# Shaping a nanobody against a DUF2116 family Zn-ribbon protein

The starting design is a 125-residue nanobody set against strands and loops of a DUF2116 family Zn-ribbon domain-containing protein from Flavobacteriia.

Target sequence: MEKVCLCCKEKIKGRSDKKFCGDACRNEFHNTQNSPYNSLVRNTNRRLKKNYRILAEVALVGGKGRITKSNLIHKGFFFDLFTSIYKTQKGNDYYFIYDLGYLKIAPDLFVVVQKFK

Starting nanobody: QVQLVESGGGSVQAGGSLRLSCAASGYTFIIFAFGWFRQAPGKEREGVAALIKQLGSTYYADSVKGRFTVSLDNAKNTVYLQMNSLKPEDTALYYCAAVDDVVENLLSPSEYNYWGQGTQVTVSA

Computed backbone of the complex, before any changes:
């Protein structure tokens, strides 16, 4: 496929020797080379933040509170990455990224909710 | 645990209006839907109105369609039942209920996990 940023793994454009999408990613990559444990944690947090932003668009930023599985896939949602699970009385699962979660309500449809603390 | 507290009940003459409120509170909770139910003396508890919290979808018993409206203030986690054109047969103890999952029949009491204590509505002829 196309060339990707060494830090964030997003597609980049430009010269064949370009390794980063911008200065922020270049600086982050350099800092994480000195601490591989921190690199794993920081990269995971970036993926969690992407998931959170996707759910926030559905639930918080003028969204209708629902989204199809097809749309989540199209947005690059990481289904294997969440922070907690809430199991309902019927045994179904809400998957949460922090305070935003989703529940399957039909074969290709999810509701997105925000929990109170 | 989720706690539900109803308010707004009282006595009115036929043709009058009342607005019931149900405030949901508790420690770390999730609500999928709210339901309003009522029980008259000697009768079984029956579904009146329901609302799916995140979707805004509403459902009503045939006996109250066009007269009652359920609504939600998401910021306050408070559901309302606006009751207009009240009739003596609307006299009952009104309950708020909530459930944390998708349900098949939003007006079935057996689908709901959490219940309020009830608020009395009395409609005189």
């Amino acid at each position: 496929m196309e060339k990707v940023c060494l830090c964030c793994k997003e597609k980049i454009k430009g010269r064949s020797d370009k390794k980063f999408c911008g200065d922020a990613c270049r600086n982050e990559f350099h800092n994480t080379q000195n601490s591989p444990y921190n690199s794993l944690v920081r990269n995971t947090n970036r993926r969690l933040k992407k998931n959170y932003r996707i759910l926030a668009e559905v639930a918080l930023v003028g969204g209708k509170g629902r989204i199809t599985k097809s749309n989540l896939i199209h947005k690059g949602f990481f289904f294997d990455l969440f922070t907690s699970i809430y199991k309902t009385q019927k045994g179904n699962d809400y998957y949460f990224i922090y305070d935003l979660g989703y529940l399957k309500i039909a074969p290709d449809l999810f509701v997105v909710v925000q929990k109170f603390k | 645990q989720v706690q539900l507290v109803e308010s707004g009940g009282g006595s009115v003459q036929a043709g009058g209006s009342l607005r019931l409120s149900c405030a949901a509170s508790g420690y770390t909770f999730i609500i999928f839907a709210f339901g309003w139910f009522r029980q008259a003396p000697g009768k079984e508890r029956e579904g009146v109105a329901a609302l799916i919290k995140q979707l805004g979808s509403t459902y009503y018993a045939d006996s109250v369609k066009g007269r009652f409206t359920v609504s939600l203030d998401n910021a306050k986690n408070t559901v309302y039942l606006q009751m207009n054109s009240l009739k003596p047969e609307d006299t009952a103890l009104y309950y708020c209920a909530a459930v944390d999952d998708v349900v098949e029949n939003l007006l079935s009491p057996s689908e709901y996990n959490y219940w309020g204590q009830g608020t009395q509505v009395t409609v005189s002829a």

Numbering is sequential along each chain, rather than by an antibody scheme. In CDR1, T28 and F29 lie against target K115 and F116, while I30 and F32 cover hydrophobic strand residues. CDR2 rests on target R66 and V111 to V113. CDR3 hydrogen-bonds to target Y86, T88 and N92 and forms a salt bridge with K90.

All structures and affinities here are computed, with no binding measurements behind them. Each step alters the nanobody's working design, the best so far, and is compared with it.

## The CDR1 and CDR3 contacts

What does F29Y, an added hydroxyl in CDR1, do?

Prediction: Affinity holds steady, so F29 stays. Either ring lies against target F116, and the backbone hydrogen bond that Y29 adds to that residue brings no evident benefit.

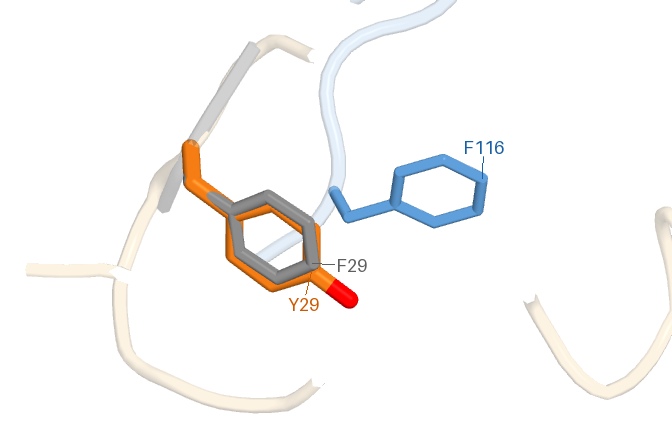
F29Y beside target F116, with the old side chain gray, the new one orange and the target's residues blue. Throughout, dashed lines are the polar contacts of just the one model drawn; the text counts only contacts that most of the models share.

How does the charge reversal D100R fare in CDR3?

Prediction: Affinity falls sharply. D100 hydrogen-bonds to target Y86, touches T88 and bonds through its backbone to Y94. R100 has no reliable modelled placement, suggesting that a long cation cannot replace this compact hydrogen-bond acceptor.

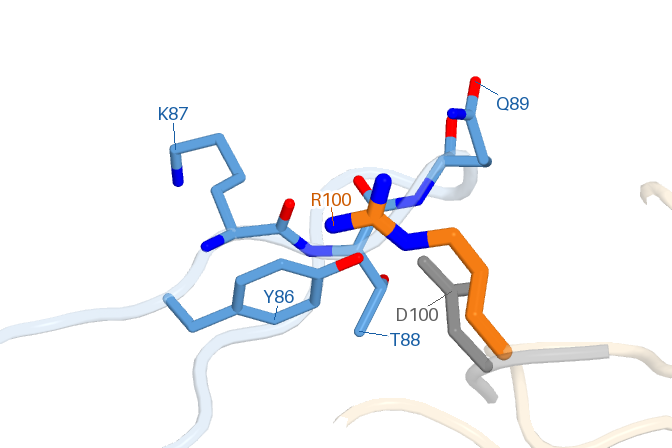
D100R laid onto the earlier design's pose, near target Y86, K87, T88 and Q89.

Next door, what comes of D101E?

Prediction: Affinity falls. D101 hydrogen-bonds to target T88 and N92 and rests against K90, whereas the position of E101 is uncertain. The charge is the same, so reach probably matters.

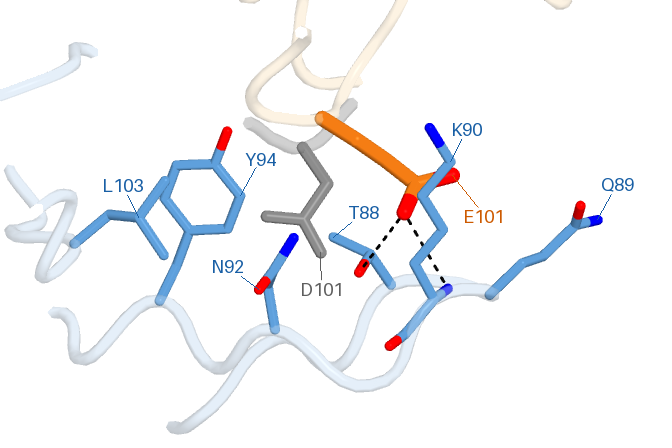
D101E among target T88, Q89, K90 and N92.

How does CDR1 take F32Y?

Prediction: Affinity stays about level, and F32 remains. Phenylalanine touches target I105 and V111, tyrosine only V111, while nanobody Q54 gains a hydrogen bond to the backbone of target A59. Either aromatic ring seems acceptable.

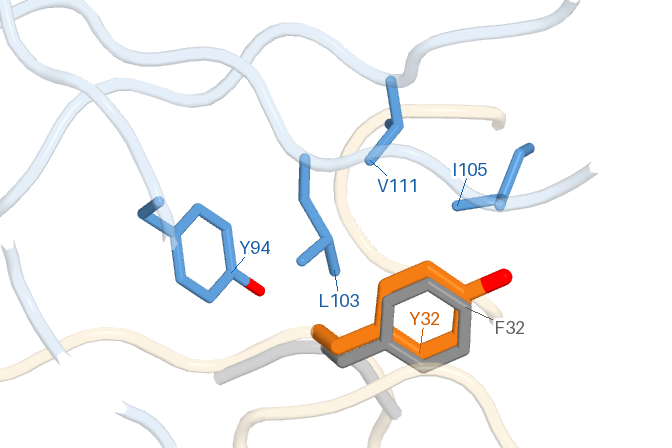
F32Y with target Y94, L103, I105 and V111.

What follows from N113R in CDR3?

Prediction: Affinity rises sharply, and R113 enters the working design. N113 rested against target Q89; the longer arginine hydrogen-bonds to Y86, plausibly securing a residue that D100 also holds. Nanobody F32 and L55 gain contact with target L103 and I105 respectively, and D101 bonds to the K90 backbone, although D100 and D101 lose some packing.

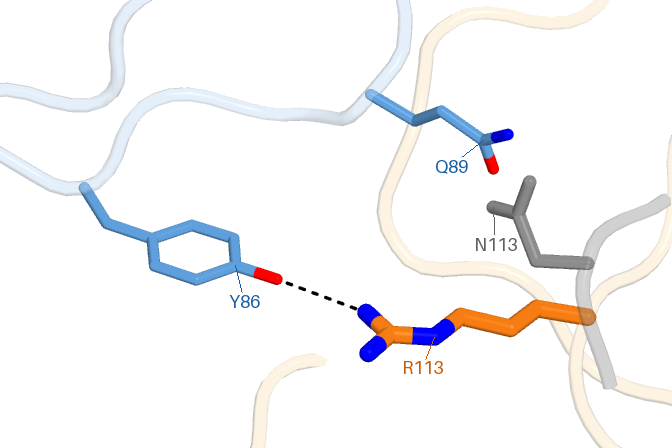
N113R near target Y86 and Q89.

## Across all three binding loops

What does Q54F, an aromatic ring in CDR2, bring?

Prediction: Affinity falls. The ring keeps glutamine's contacts with target V111 and V113 and adds L103. CDR1 gains some contacts, but T28 and F29 lose their backbone hydrogen bonds to target F116, which may outweigh the extra packing.

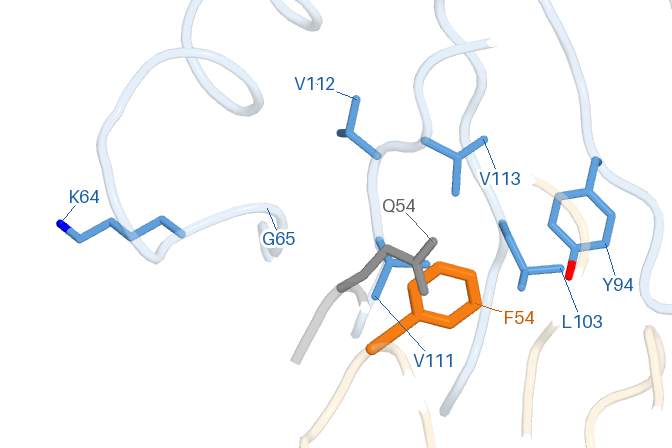
Q54F with target G65, L103, V111 and V113.

How about F32E, putting an acid in CDR1?

Prediction: A steep fall in affinity follows. F32 now sits on target L103 and I105, and the glutamate variant cannot be placed with confidence. Since tyrosine is tolerated, the likely cost is trading a ring for a charge on a hydrophobic patch.

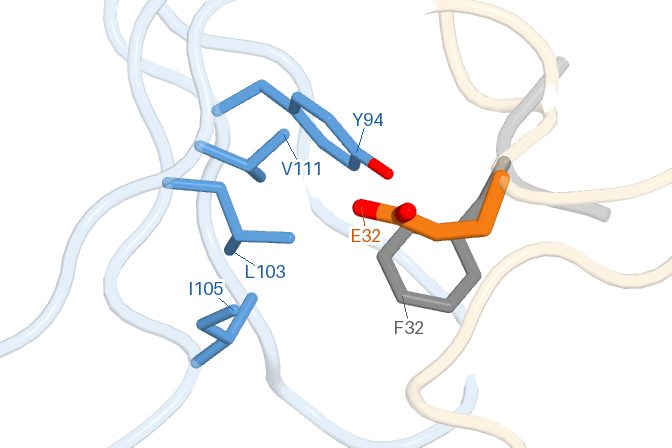
F32E facing target Y94, L103, I105 and V111.

What happens with I31V in CDR1 and E111D in CDR3 together?

Prediction: The pair lowers affinity. V31 touches target F116, where I31 had no lasting contact, but the shorter D111 gives up the salt bridge from E111 to target K90. That loss is a plausible cause, though neither change is tested alone.

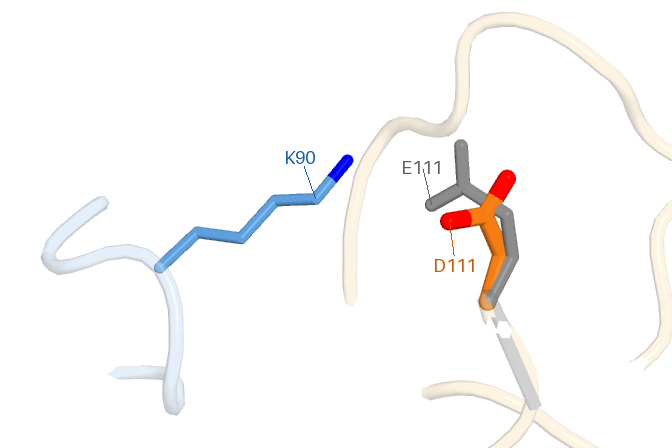
E111D beside target K90.

Where does T28E in CDR1 lead?

Prediction: Affinity rises, and E28 is carried forward. The backbone hydrogen bond to target F116 persists, while threonine's contact with K115 disappears. An acid may suit this lysine-rich end of the target, but the contacts at this step do not explain the gain.

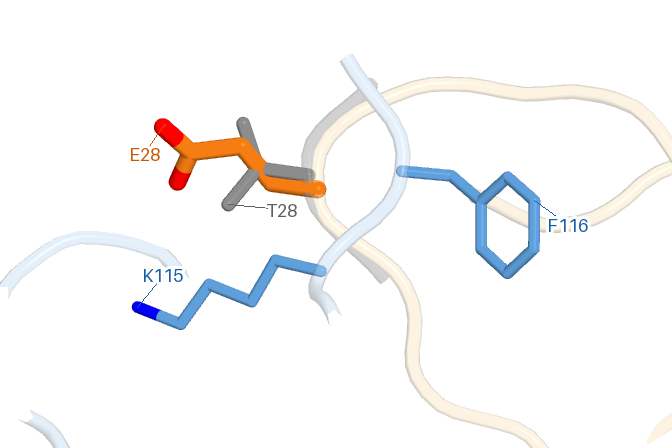
T28E alongside target K115 and F116.

With E28 in place, how does Q54F fare?

Prediction: Affinity falls. F54 keeps glutamine's backbone bond to target G65 and its contact with V113, but stops packing against G65 and V111. Nanobody I30, F32 and L55 also lose hydrophobic contacts, so the ring may unsettle its neighbors.

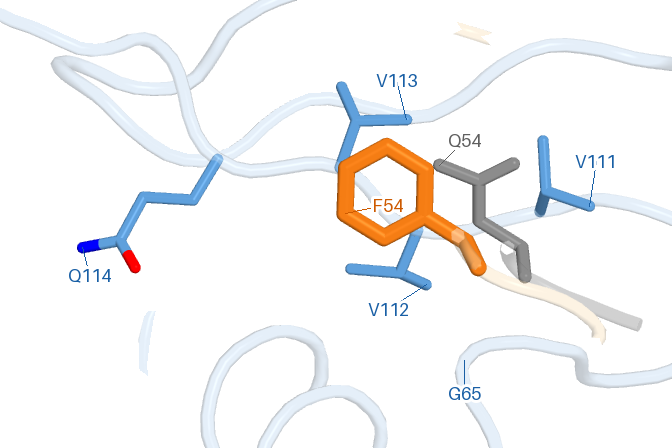
Q54F near target G65, V111, V112 and V113.

What comes of pairing F29Y in CDR1 with V102I in CDR3?

Prediction: Affinity rises, and both changes join the working design. Y29 meets target F116 just as F29 did. I102 retains valine's backbone bond to target K90 and also reaches N92, L103 and I105, while nanobody Y27 picks up target K117. F29Y alone was neutral in the starting design, so the larger hydrophobic side chain at 102 is the likelier contributor, though it is not tested separately.

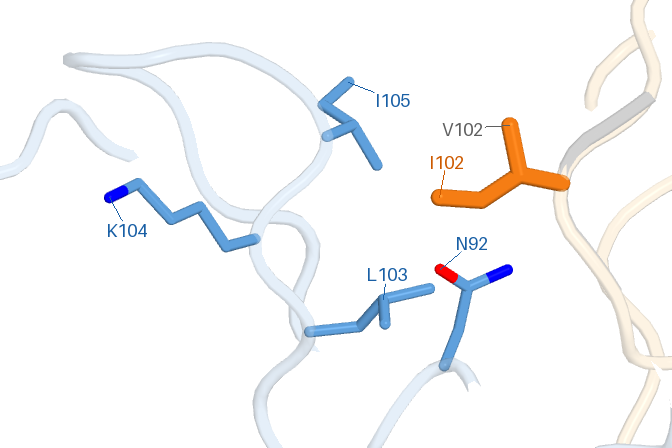
V102I with target N92, L103, K104 and I105.

## CDR2 and the target's strands

What does Q54F do alongside Y29 and I102?

Prediction: Once more, affinity falls. Glutamine touches target G65, V111 and V113, the ring only V113, and nanobody Y27, I30 and F32 each shed contact. Across these backgrounds, the flexible polar side chain appears to fit better.

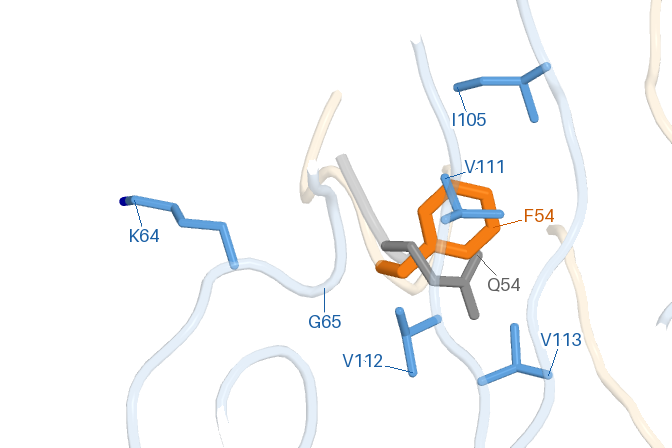
Q54F among target G65, I105, V111 and V113.

How does L55D, near target R66, turn out?

Prediction: It lowers affinity. Aspartate forms a salt bridge with R66 but abandons leucine's packing against target R66, I105 and V111. Nanobody F32 also leaves target L103 and I105, and Y27 leaves K117. The charge pair apparently cannot repay the lost hydrophobic cover.

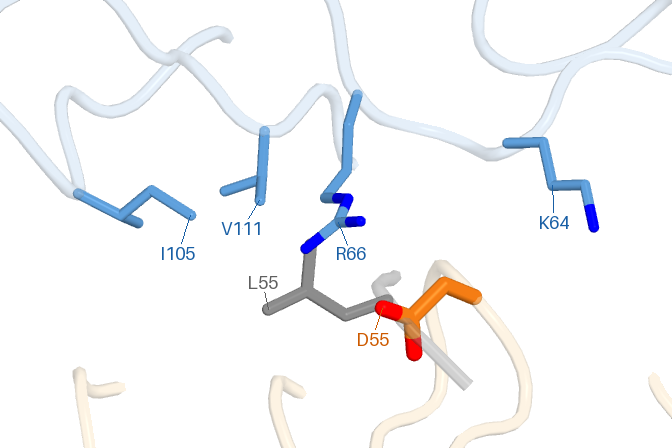
L55D with target K64, R66, I105 and V111.

## CDR3 and the start of CDR1

What is the effect of the polar change I102N?

Prediction: Affinity falls. Asparagine keeps the backbone bond to target K90, still touches I105 and hydrogen-bonds to its backbone, but loses N92 and L103. Nanobody L55 also comes away from target I105. Nonpolar packing seems worth more here than the added bond.

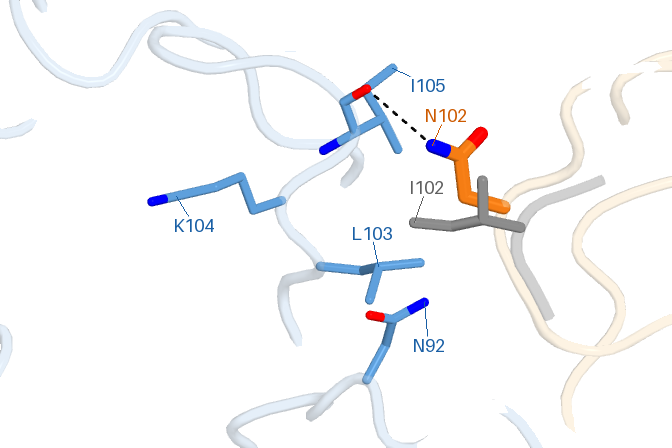
I102N near target N92, L103 and I105.

What about the hydrophobic change D100I?

Prediction: Affinity falls a long way. Isoleucine lies against target Y86 and Y94 and preserves the backbone bond to Y94, but cannot make aspartate's hydrogen bond to Y86. Nanobody F32 loses target I105 and V111 as well. Taken with D100R, this suggests the site needs a small, acidic acceptor.

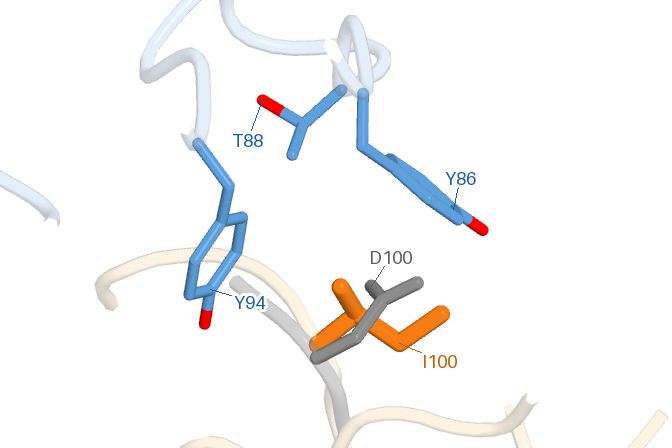
D100I with target Y86, T88 and Y94.

How does a longer amide, I102Q, compare with isoleucine?

Prediction: Here affinity falls. Glutamine maintains the bond to target K90 and contact with L103 and I105, and adds a hydrogen bond to the K104 backbone. It loses N92, and nanobody F32 loses target V111. As with asparagine, a polar group probably suits this patch less well.

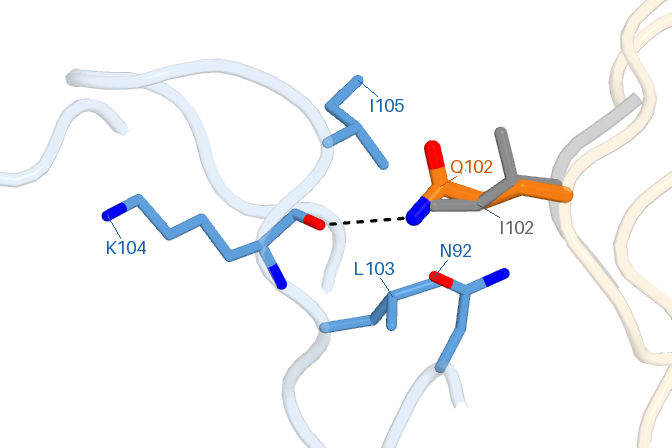
I102Q beside target L103, K104 and I105.

What does the larger ring of Y27W do in CDR1?

Prediction: Affinity is essentially unchanged, so Y27 stays. Both rings rest on target K117, and a new salt bridge between nanobody E28 and target K115 yields no clear advantage.

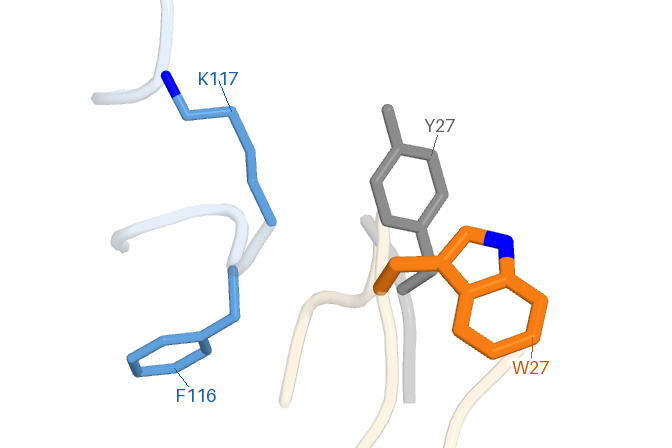
Y27W next to target F116 and K117.

## What this target wants from a binder

The best design overall carries T28E, F29Y, V102I and N113R. Its predicted affinity is far above the start's, and its interface is modelled with confidence.

Final nanobody: QVQLVESGGGSVQAGGSLRLSCAASGYEYIIFAFGWFRQAPGKEREGVAALIKQLGSTYYADSVKGRFTVSLDNAKNTVYLQMNSLKPEDTALYYCAAVDDIVENLLSPSEYRYWGQGTQVTVSA

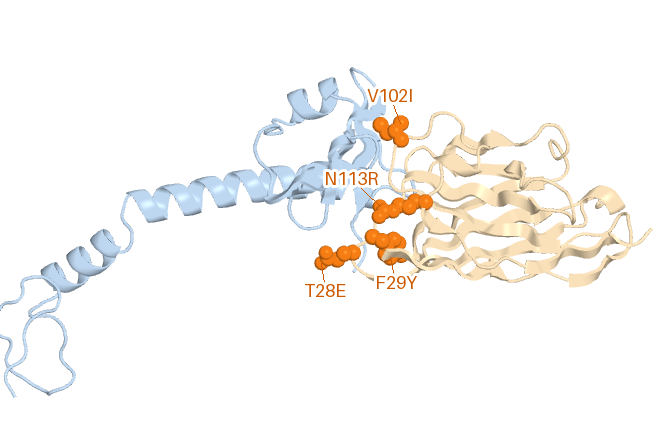
The whole final complex, with the target pale blue, the nanobody pale orange and the side chains that differ from the start as orange spheres.

The predictions favor a precise polar network in CDR3. Nanobody D100 and R113 both hydrogen-bond to target Y86, and D101 holds target T88 and N92. E111 pairs with target K90 and appears to need its full length.

Beside that network, they favor hydrophobic cover for target L103, I105 and V111, supplied by an aromatic ring at nanobody position 32, leucine at 55 and isoleucine at 102. Nanobody I30 covers the aromatic patch of target Y86, Y94 and F96, though it is never varied.

Along target K115 to K117, CDR1 makes backbone hydrogen bonds and is more forgiving. Glutamate is preferred to threonine at 28, and either aromatic tried serves at 27 and 29.

The predictions argue against replacing D100, lengthening D101, putting phenylalanine in place of Q54, or introducing acids at 32 and 55 or amides at 102. On this hydrophobic patch, a new hydrogen bond or salt bridge does not appear to make up for lost packing.